Designing a nanobody against a Vibrio DUF1488 protein

The surface that this nanobody covers on its target, a DUF1488 domain-containing protein from Vibrio, is mostly helical. It mixes leucines with acidic side chains and glutamines, and a neighbouring loop adds a histidine.

Target sequence: MNQNILFTDQKHWDDSRQCVVFFAQQSGQLIACSASLSLLSQLDHQTLSSEKQALEAFQRVQFDLEELAEQAIEDEAFSPSGEIDLG

Starting nanobody: QVQLQESGGGLVQAGESLRLSCAASGGTSRLFEMGWFRQAPGKEREFVASIYVRSGRSYAMDFVKGRFTISRDNSKNTLYLQMNSLKPEDTAVYYCAAARYFSYDDTEGGYDYWGQGTQVTVSS

Structure prediction before any mutation:
């Protein structure tokens, strides 16, 4: 873990964006991170088409997503709303 | 810059096993993924298997699934490919590759660093 970034156990599916949202915490500040169905499918090497499949894949690939989110936070690649969009 | 050095290639008989190694060195770059590709004479370089550095999760193409196992020694920053039940069609130059960021595909364009390759020859 670099720069005291920790991840919470909070996650949810965002149906309008077709992504899983999960949360990093840095110095007490909560940072929303999103991973699209497409990104999850590519990391998991599985075809995914539903919320259930996306959340199951998230659990399998979570450490890899956390690595990507840590890299993005270190690179200060925040969206205008202060979130991390992993794609 | 990350440097990758493959070793362990050679000539073996069909049905035998071989273990390839790839030592990664140089830079302070953070690697996300490492993988093996191969290129047979007259063919395009093709993806064989990959492993995610943080999680150790791996993926291998169907044509080698069950026969090849990719692994990584975190303490030595060394990638391995254990190749069992080798077939003449496995004859190729095997390349170690690494990526700093996730590239969304299993093609050579998704990897930033490459070794020089090691020859594997499987005779019948």
């Amino acid at each position: 873990m670099n720069q005291n970034i920790l991840f919470t156990d909070q996650k949810h599916w965002d149906d309008s964006r077709q992504c899983v949202v999960f949360f990093a915490q840095q110095s007490g500040q909560l940072i929303a991170c999103s991973a699209s169905l497409s990104l999850l499918s590519q990391l998991d090497h599985q075809t995914l088409s539903s919320e259930k499949q996306a959340l199951e894949a998230f659990q399998r690939v979570q450490f890899d997503l956390e690595e990507l989110a840590e890299q993005a936070i270190e690179d200060e690649a925040f969206s205008p709303s202060g979130e991390i969009d992993l794609g | 810059q990350v440097q990758l050095q493959e070793s362990g290639g050679g000539l073996v008989q069909a049905g035998e096993s071989l273990r390839l190694s790839c030592a990664a060195s140089g830079g302070t770059s953070r690697l996300f993924e490492m993988g093996w590709f191969r290129q047979a004479p007259g063919k395009e370089r093709e993806f064989v298997a990959s492993i995610y550095v943080r999680s150790g999760r791996s993926y291998a193409m169907d044509f080698v699934k069950g026969r090849f196992t990719i692994s990584r020694d975190n303490s030595k920053n060394t990638l391995y490919l254990q190749m069992n039940s080798l077939k003449p069609e496995d004859t190729a130059v095997y390349y170690c590759a690494a990526a700093r960021y996730f590239s969304y595909d299993d093609t050579e364009g998704g990897y930033d660093y490459w070794g020089q390759g090691t020859q594997v020859t499987v005779s019948s």

Numbering runs sequentially along each chain and follows no antibody scheme. Every structure and outcome here is a computed prediction, not a laboratory measurement.

At the start, the binder's CDR1 loop sets F32 against target L43, D64, E67 and L68. CDR2 covers the area around target H45 and D64, while CDR3 reaches target L39, Q42, Q71 and D75. All edits are in the binder, and each variant is built on and compared with the baseline, the best design so far.

1. Problem: What are Y101P and F102Y predicted to do to the interaction with the target? Solution: They tighten it in the model, and both enter the baseline. In CDR3, P101 still rests on target Q71 but gives up the tyrosine's hydrogen bond to target D75. The hydroxyl of Y102 takes over that bond, while the old phenylalanine's packing on target L39, Q42, L43 and L68 is lost. Binder Y52 gains a hydrogen bond to target H45, though salt bridges to target E67 and E74 disappear. Proline may stiffen the loop usefully, but neither edit is tested alone.

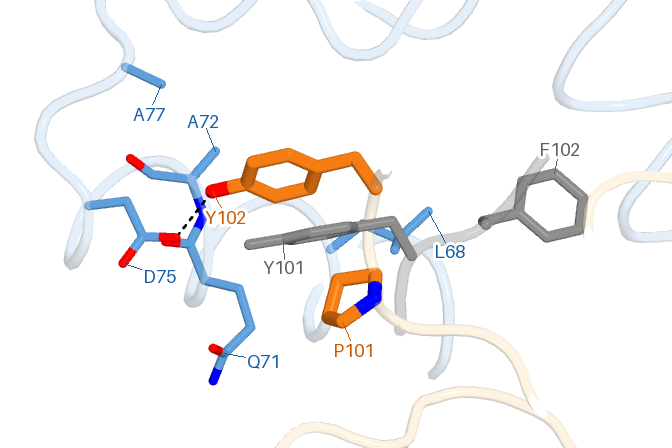
Y101P and F102Y beside target L68, Q71, A72, D75 and A77, with the old binder laid onto the new pose, old side chains gray, new ones orange and target residues blue. These views use one predicted model apiece and draw its polar contacts as dashes; the discussion ignores those that don't recur across predictions.

2. Problem: Does the F32M variant lose affinity for the target? Solution: Yes, predicted affinity falls sharply. The CDR1 phenylalanine lies against target L43, D64, E67 and L68, whereas with methionine the binder cannot be placed reliably. Both side chains are hydrophobic, so this spot probably needs the flat, rigid shape of the ring too.

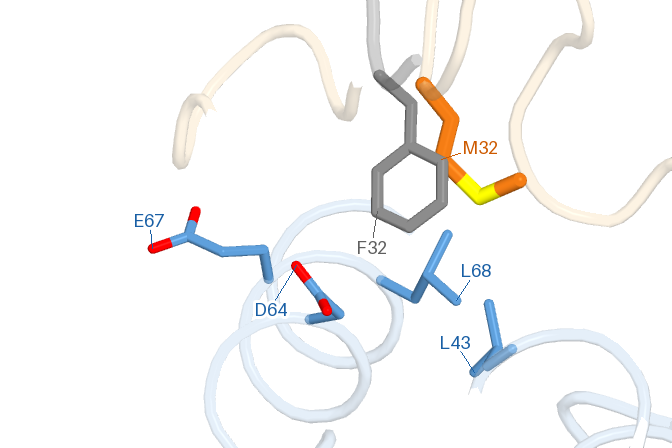
F32M among target L43, D64, E67 and L68.

3. Problem: Is binding to the target enhanced by the Y104W variant? Solution: No, predicted binding is essentially unaltered, and the edit is not kept. On this baseline neither tyrosine nor tryptophan at this CDR3 position touches the target consistently, so the larger ring seems to have little to add.

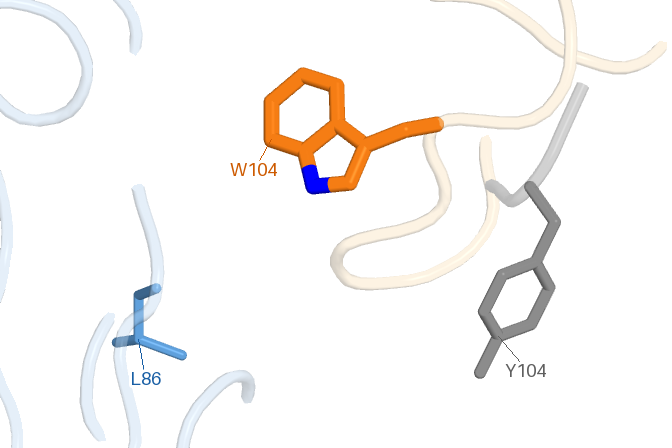
Y104W near target L86.

4. Problem: Is the pair R54H and S55N deleterious to binding? Solution: Yes, it is predicted to be severely deleterious. In the baseline's CDR2, R54 leans on target E67 and forms a salt bridge with target E70, while S55 touches target F63 and hydrogen-bonds to target D64. The variant has no dependable placement. Losing a positive charge beside these acids could be responsible, as could crowding the serine's small space.

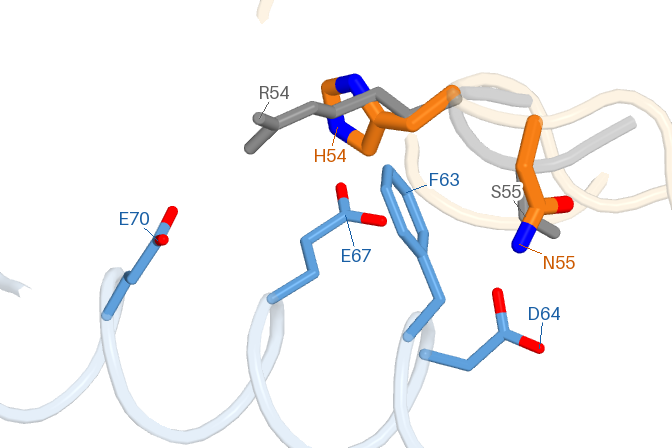
R54H and S55N laid onto the earlier pose, with target F63, D64, E67 and E70.

5. Problem: What do R57L, P101R, Y102F and D106Y do to the interaction? Solution: They greatly loosen the modelled interaction. R57 in CDR2 bonds to the backbone of target L43, rests on target V61 and pairs with target D64; leucine can make neither polar link and only grazes the surface. In CDR3, R101 loses target Q71, F102 trades target D75 for L39, Q42 and L43, and Y106 newly engages target H45. The pose shifts. Losing the arginine is a plausible cause, but the edits cannot be separated.

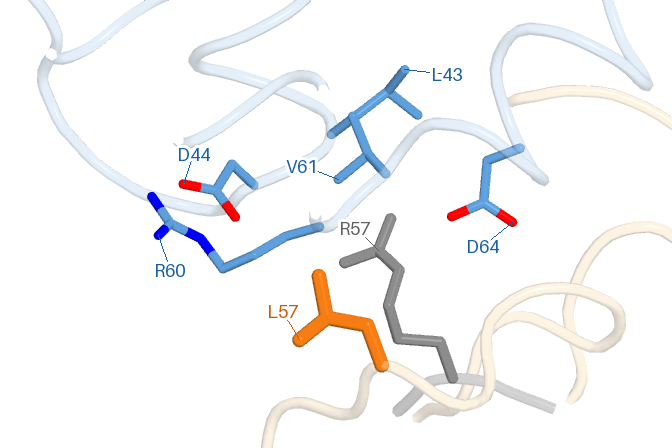
R57L beside target L43, D44, R60, V61 and D64.

6. Problem: Does the variant with Y52H, R54F, R57W and Y59F lose affinity? Solution: Yes, a large loss is predicted. Binder Y52 and Y59 normally meet target H45, with Y52 also against target L43 and D64, and the arginines pair with target E70 and D64. After these CDR2 edits no clear pose emerges. Replacing both positive charges with bulky rings probably suits the acidic surface poorly, though the tyrosine edits may contribute.

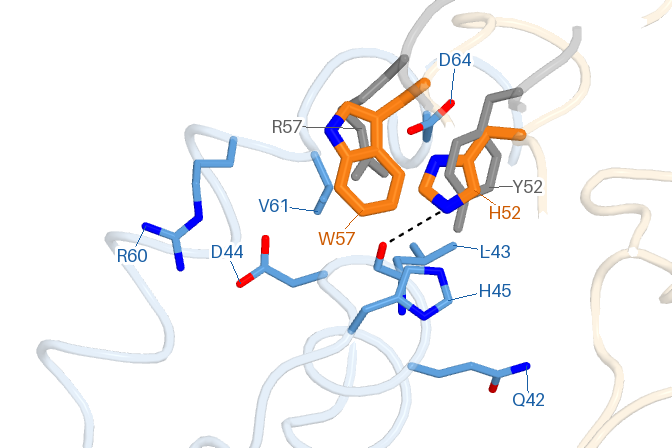
Y52H and R57W with target Q42, L43, D44, H45, R60, V61 and D64.

7. Problem: Is binding enhanced by the D105L variant? Solution: Yes, predicted binding is enhanced, and L105 joins the baseline. The CDR3 aspartate has no lasting contact, while leucine settles against target A72, and binder R30 regains its salt bridge to target E74. The benefit may come from the new nonpolar contact, from removing a negative charge near an acidic surface, or both.

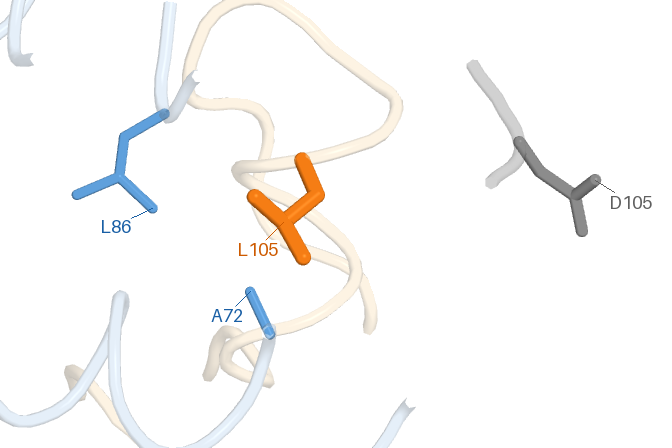
D105L near target A72 and L86, with the old binder laid onto the new pose.

8. Problem: Are Y52N and Y104S deleterious to binding? Solution: Yes, strongly so in the prediction. In this baseline, Y52 covers target L43 and D64 and hydrogen-bonds to target H45, and Y104 now lies on target Q42 and L68. With small polar residues in both places, the model finds no convincing pose. They presumably cannot cover the leucines as the rings do.

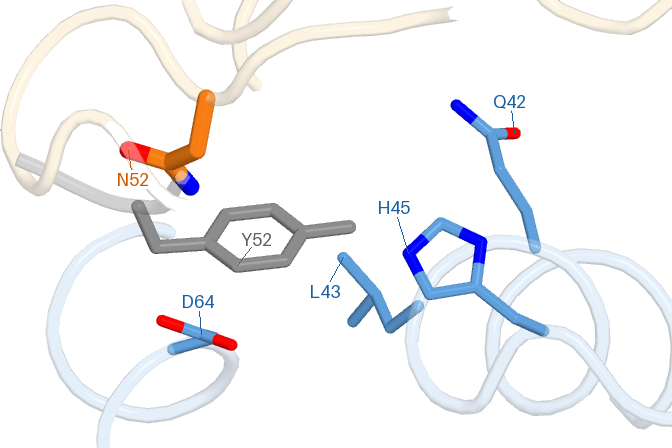
Y52N beside target Q42, L43, H45 and D64.

9. Problem: What do Y52D and Y59H do to the interaction? Solution: They are predicted to loosen it drastically. Both CDR2 tyrosines contact target H45 in the baseline, and without them the binder's position is uncertain. Aspartate at 52 would put a negative charge beside target D64 and uncover target L43, a likely penalty, although Y59H may share the blame.

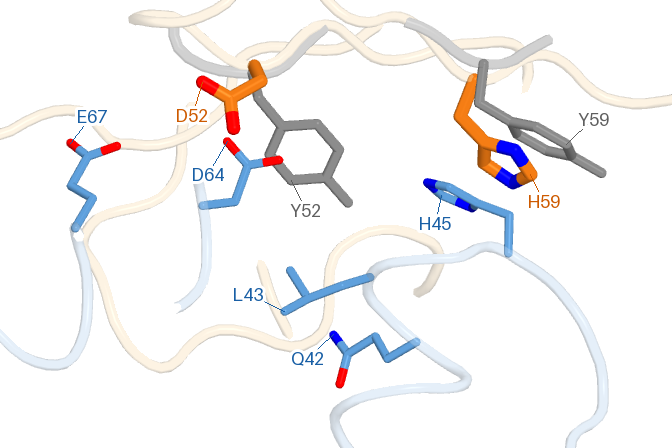
Y52D and Y59H laid onto the earlier pose, with target Q42, L43, H45, D64 and E67.

10. Problem: Does the variant with Y52F and Y104W lose affinity? Solution: Yes, predicted affinity drops, and the baseline stands. F52 stays against target L43 and D64 but lacks the hydroxyl that bonds to target H45. W104 adds target L39 to the tyrosine's contacts, and binder Y102 gains target L68 and L86, while binder R30 loses target E74. The lost polar links may outweigh the added packing.

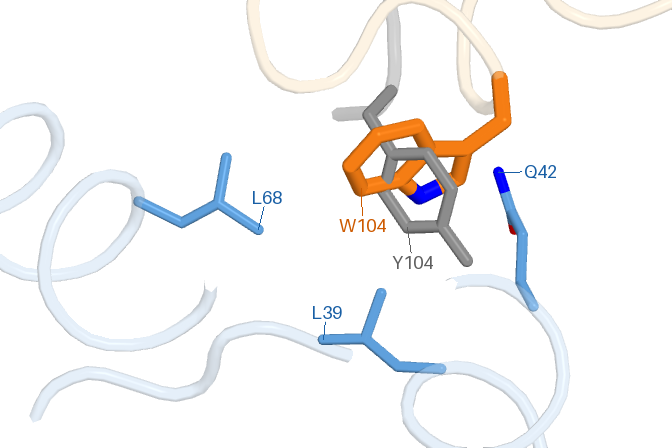
Y104W with target L39, Q42 and L68, the old binder laid onto the new pose.

11. Problem: Is binding enhanced by Y52S with E108N? Solution: No, modelled binding is greatly diminished. The variant cannot be positioned with confidence. E108 in CDR3 has no regular partner on the target, so suspicion falls on serine being too small to replace the Y52 ring over target L43 and D64. An indirect effect of E108N remains possible.

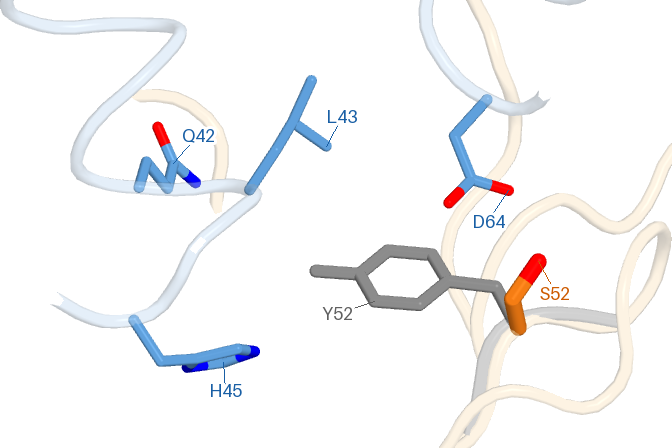
Y52S laid onto the earlier pose, with target Q42, L43, H45 and D64.

12. Problem: Are Y102F and L105G deleterious to binding? Solution: No, together they are predicted to be neutral, and neither is kept. Without its hydroxyl, binder residue 102 loses the bond to target D75 and lies against target L68, Q71, A72 and L86. G105 gives up the leucine's contact with target A72. The phenylalanine may compensate by covering that patch.

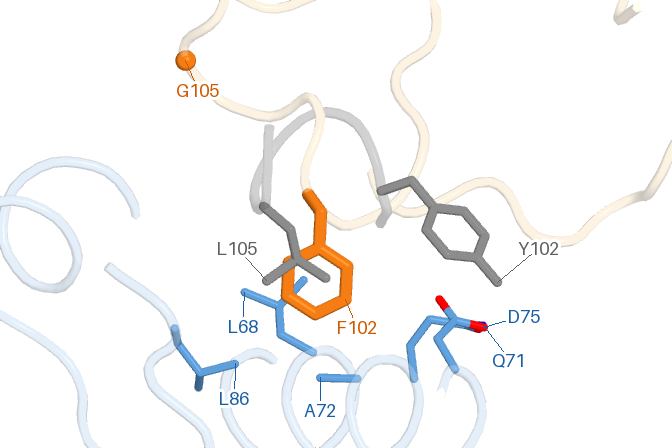
Y102F and L105G among target L68, Q71, A72, D75 and L86.

13. Problem: What do Y52F, R100D, Y104W and D112A do to the interaction? Solution: They tighten the predicted interaction, and all four enter the baseline. W104 extends the tyrosine's reach from target Q42 and L68 to target L39 and L43. F52 keeps its packing and loses its bond to target H45, which now hydrogen-bonds to binder E33 and S50. Binder L105 gains target L68, and binder R30 loses target E74. Since Y52F and Y104W alone fare worse in variant 10, one or both of R100D and D112A make the difference. Neither CDR3 position holds a target contact before or after, so the effect is presumably indirect, perhaps through loop shape.

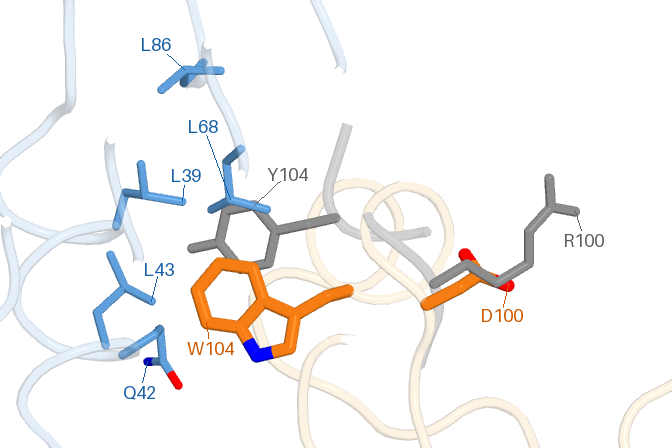
Y104W and R100D, with target L39, Q42, L43, L68 and L86.

14. Problem: Does the variant with F52Q, R54Y, S55N and L105I lose affinity? Solution: Yes, computed affinity is lower. The baseline's three CDR2 residues cover target L43, F63, D64 and E67, but the variant docks differently. Q52 and N55 meet target D9, Q52 also touches target T8, and Y54 brushes target D9 and Q10. I105 loses the leucine's hold on target L68 and L86. Removing a ring and a positive charge may leave CDR2 poorly matched to its original site.

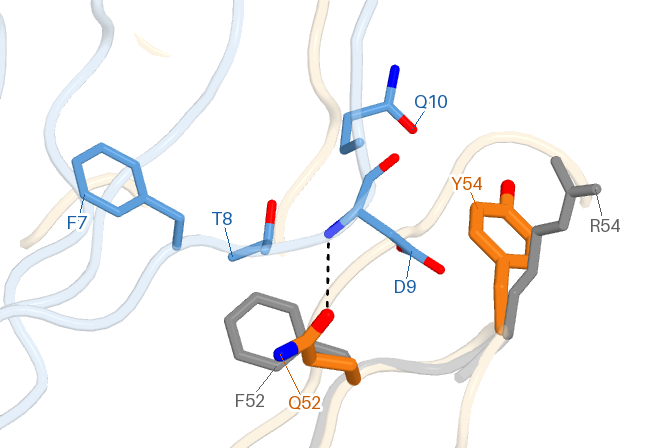
F52Q and R54Y with target F7, T8, D9 and Q10, the old binder laid onto the new pose.

15. Problem: Is binding enhanced by F52Q, R54K, S55I and Y102D? Solution: No, it is expected to be much weaker. CDR2 again leaves the area around target D64, with Q52 on target T8 and D9, I55 on target D9 and K54 scarcely touching. Binder Y102 bonds to target Q71 and D75, whereas D102 finds no stable partner. Repulsion from target D75 may add to the cost of the CDR2 edits.

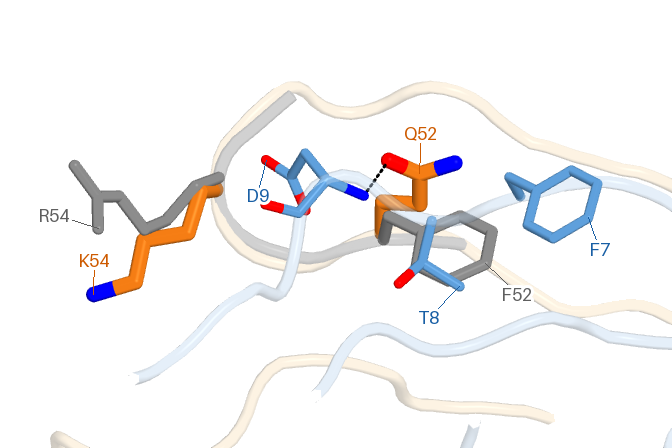
F52Q and R54K with target F7, T8 and D9, the old binder laid onto the new pose.

16. Problem: Are R30K, F32Y, E33D and Y59V deleterious to binding? Solution: Yes, the predicted harm is large. In the baseline, R30 bonds to target Q71, F32 sits against target L43, D64, E67 and L68, and E33 and Y59 hold target H45. The variant yields no trustworthy pose. A hydroxyl may fit badly at the sensitive position 32, and the shorter side chains may miss their partners, but no single cause is isolated.

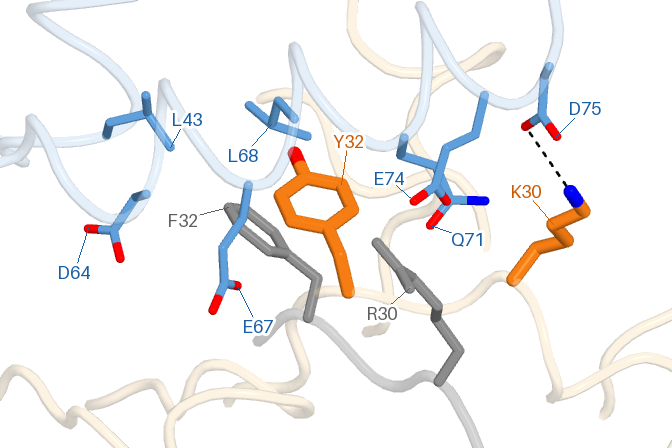
F32Y and R30K with target L43, D64, E67, L68, Q71, E74 and D75.

The best design overall is variant 13, which carries Y52F, R100D, Y101P, F102Y, Y104W, D105L and D112A. It is predicted to bind far better than the starting nanobody, and its interface is modelled with confidence.

Final nanobody: QVQLQESGGGLVQAGESLRLSCAASGGTSRLFEMGWFRQAPGKEREFVASIFVRSGRSYAMDFVKGRFTISRDNSKNTLYLQMNSLKPEDTAVYYCAAADPYSWLDTEGGYAYWGQGTQVTVSS

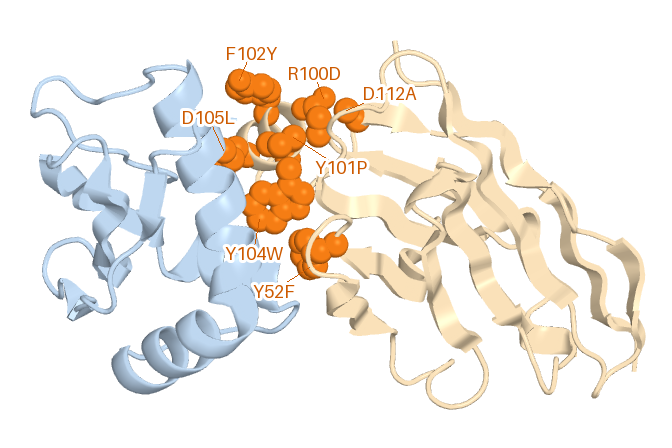
The whole final complex, with the target pale blue, the binder pale orange and side chains that differ from the start as orange spheres.

The predictions favor a binder that covers the target's leucines with rings and meets the surrounding acids with positive charges and hydrogen-bond donors. Phenylalanine at binder position 32, over target L43 and L68, has direct support from a single edit. Binder position 52 appears to need tyrosine or, with suitable CDR3 edits, phenylalanine. Binder R54, S55 and R57 serve the acidic patch around target D64 and E67, while binder E33, F47, S50 and Y59 surround target H45, though none of these is tested alone.

In CDR3, the favored arrangement is P101 on target Q71, Y102 bonded to target D75, and hydrophobic W104 and L105 across target L39, L43, L68 and L86, with D100 and A112 in the background. The predictions argue against methionine at binder position 32, aspartate at 105, and combinations that put a smaller polar residue at 52 or strip CDR2 of its arginines.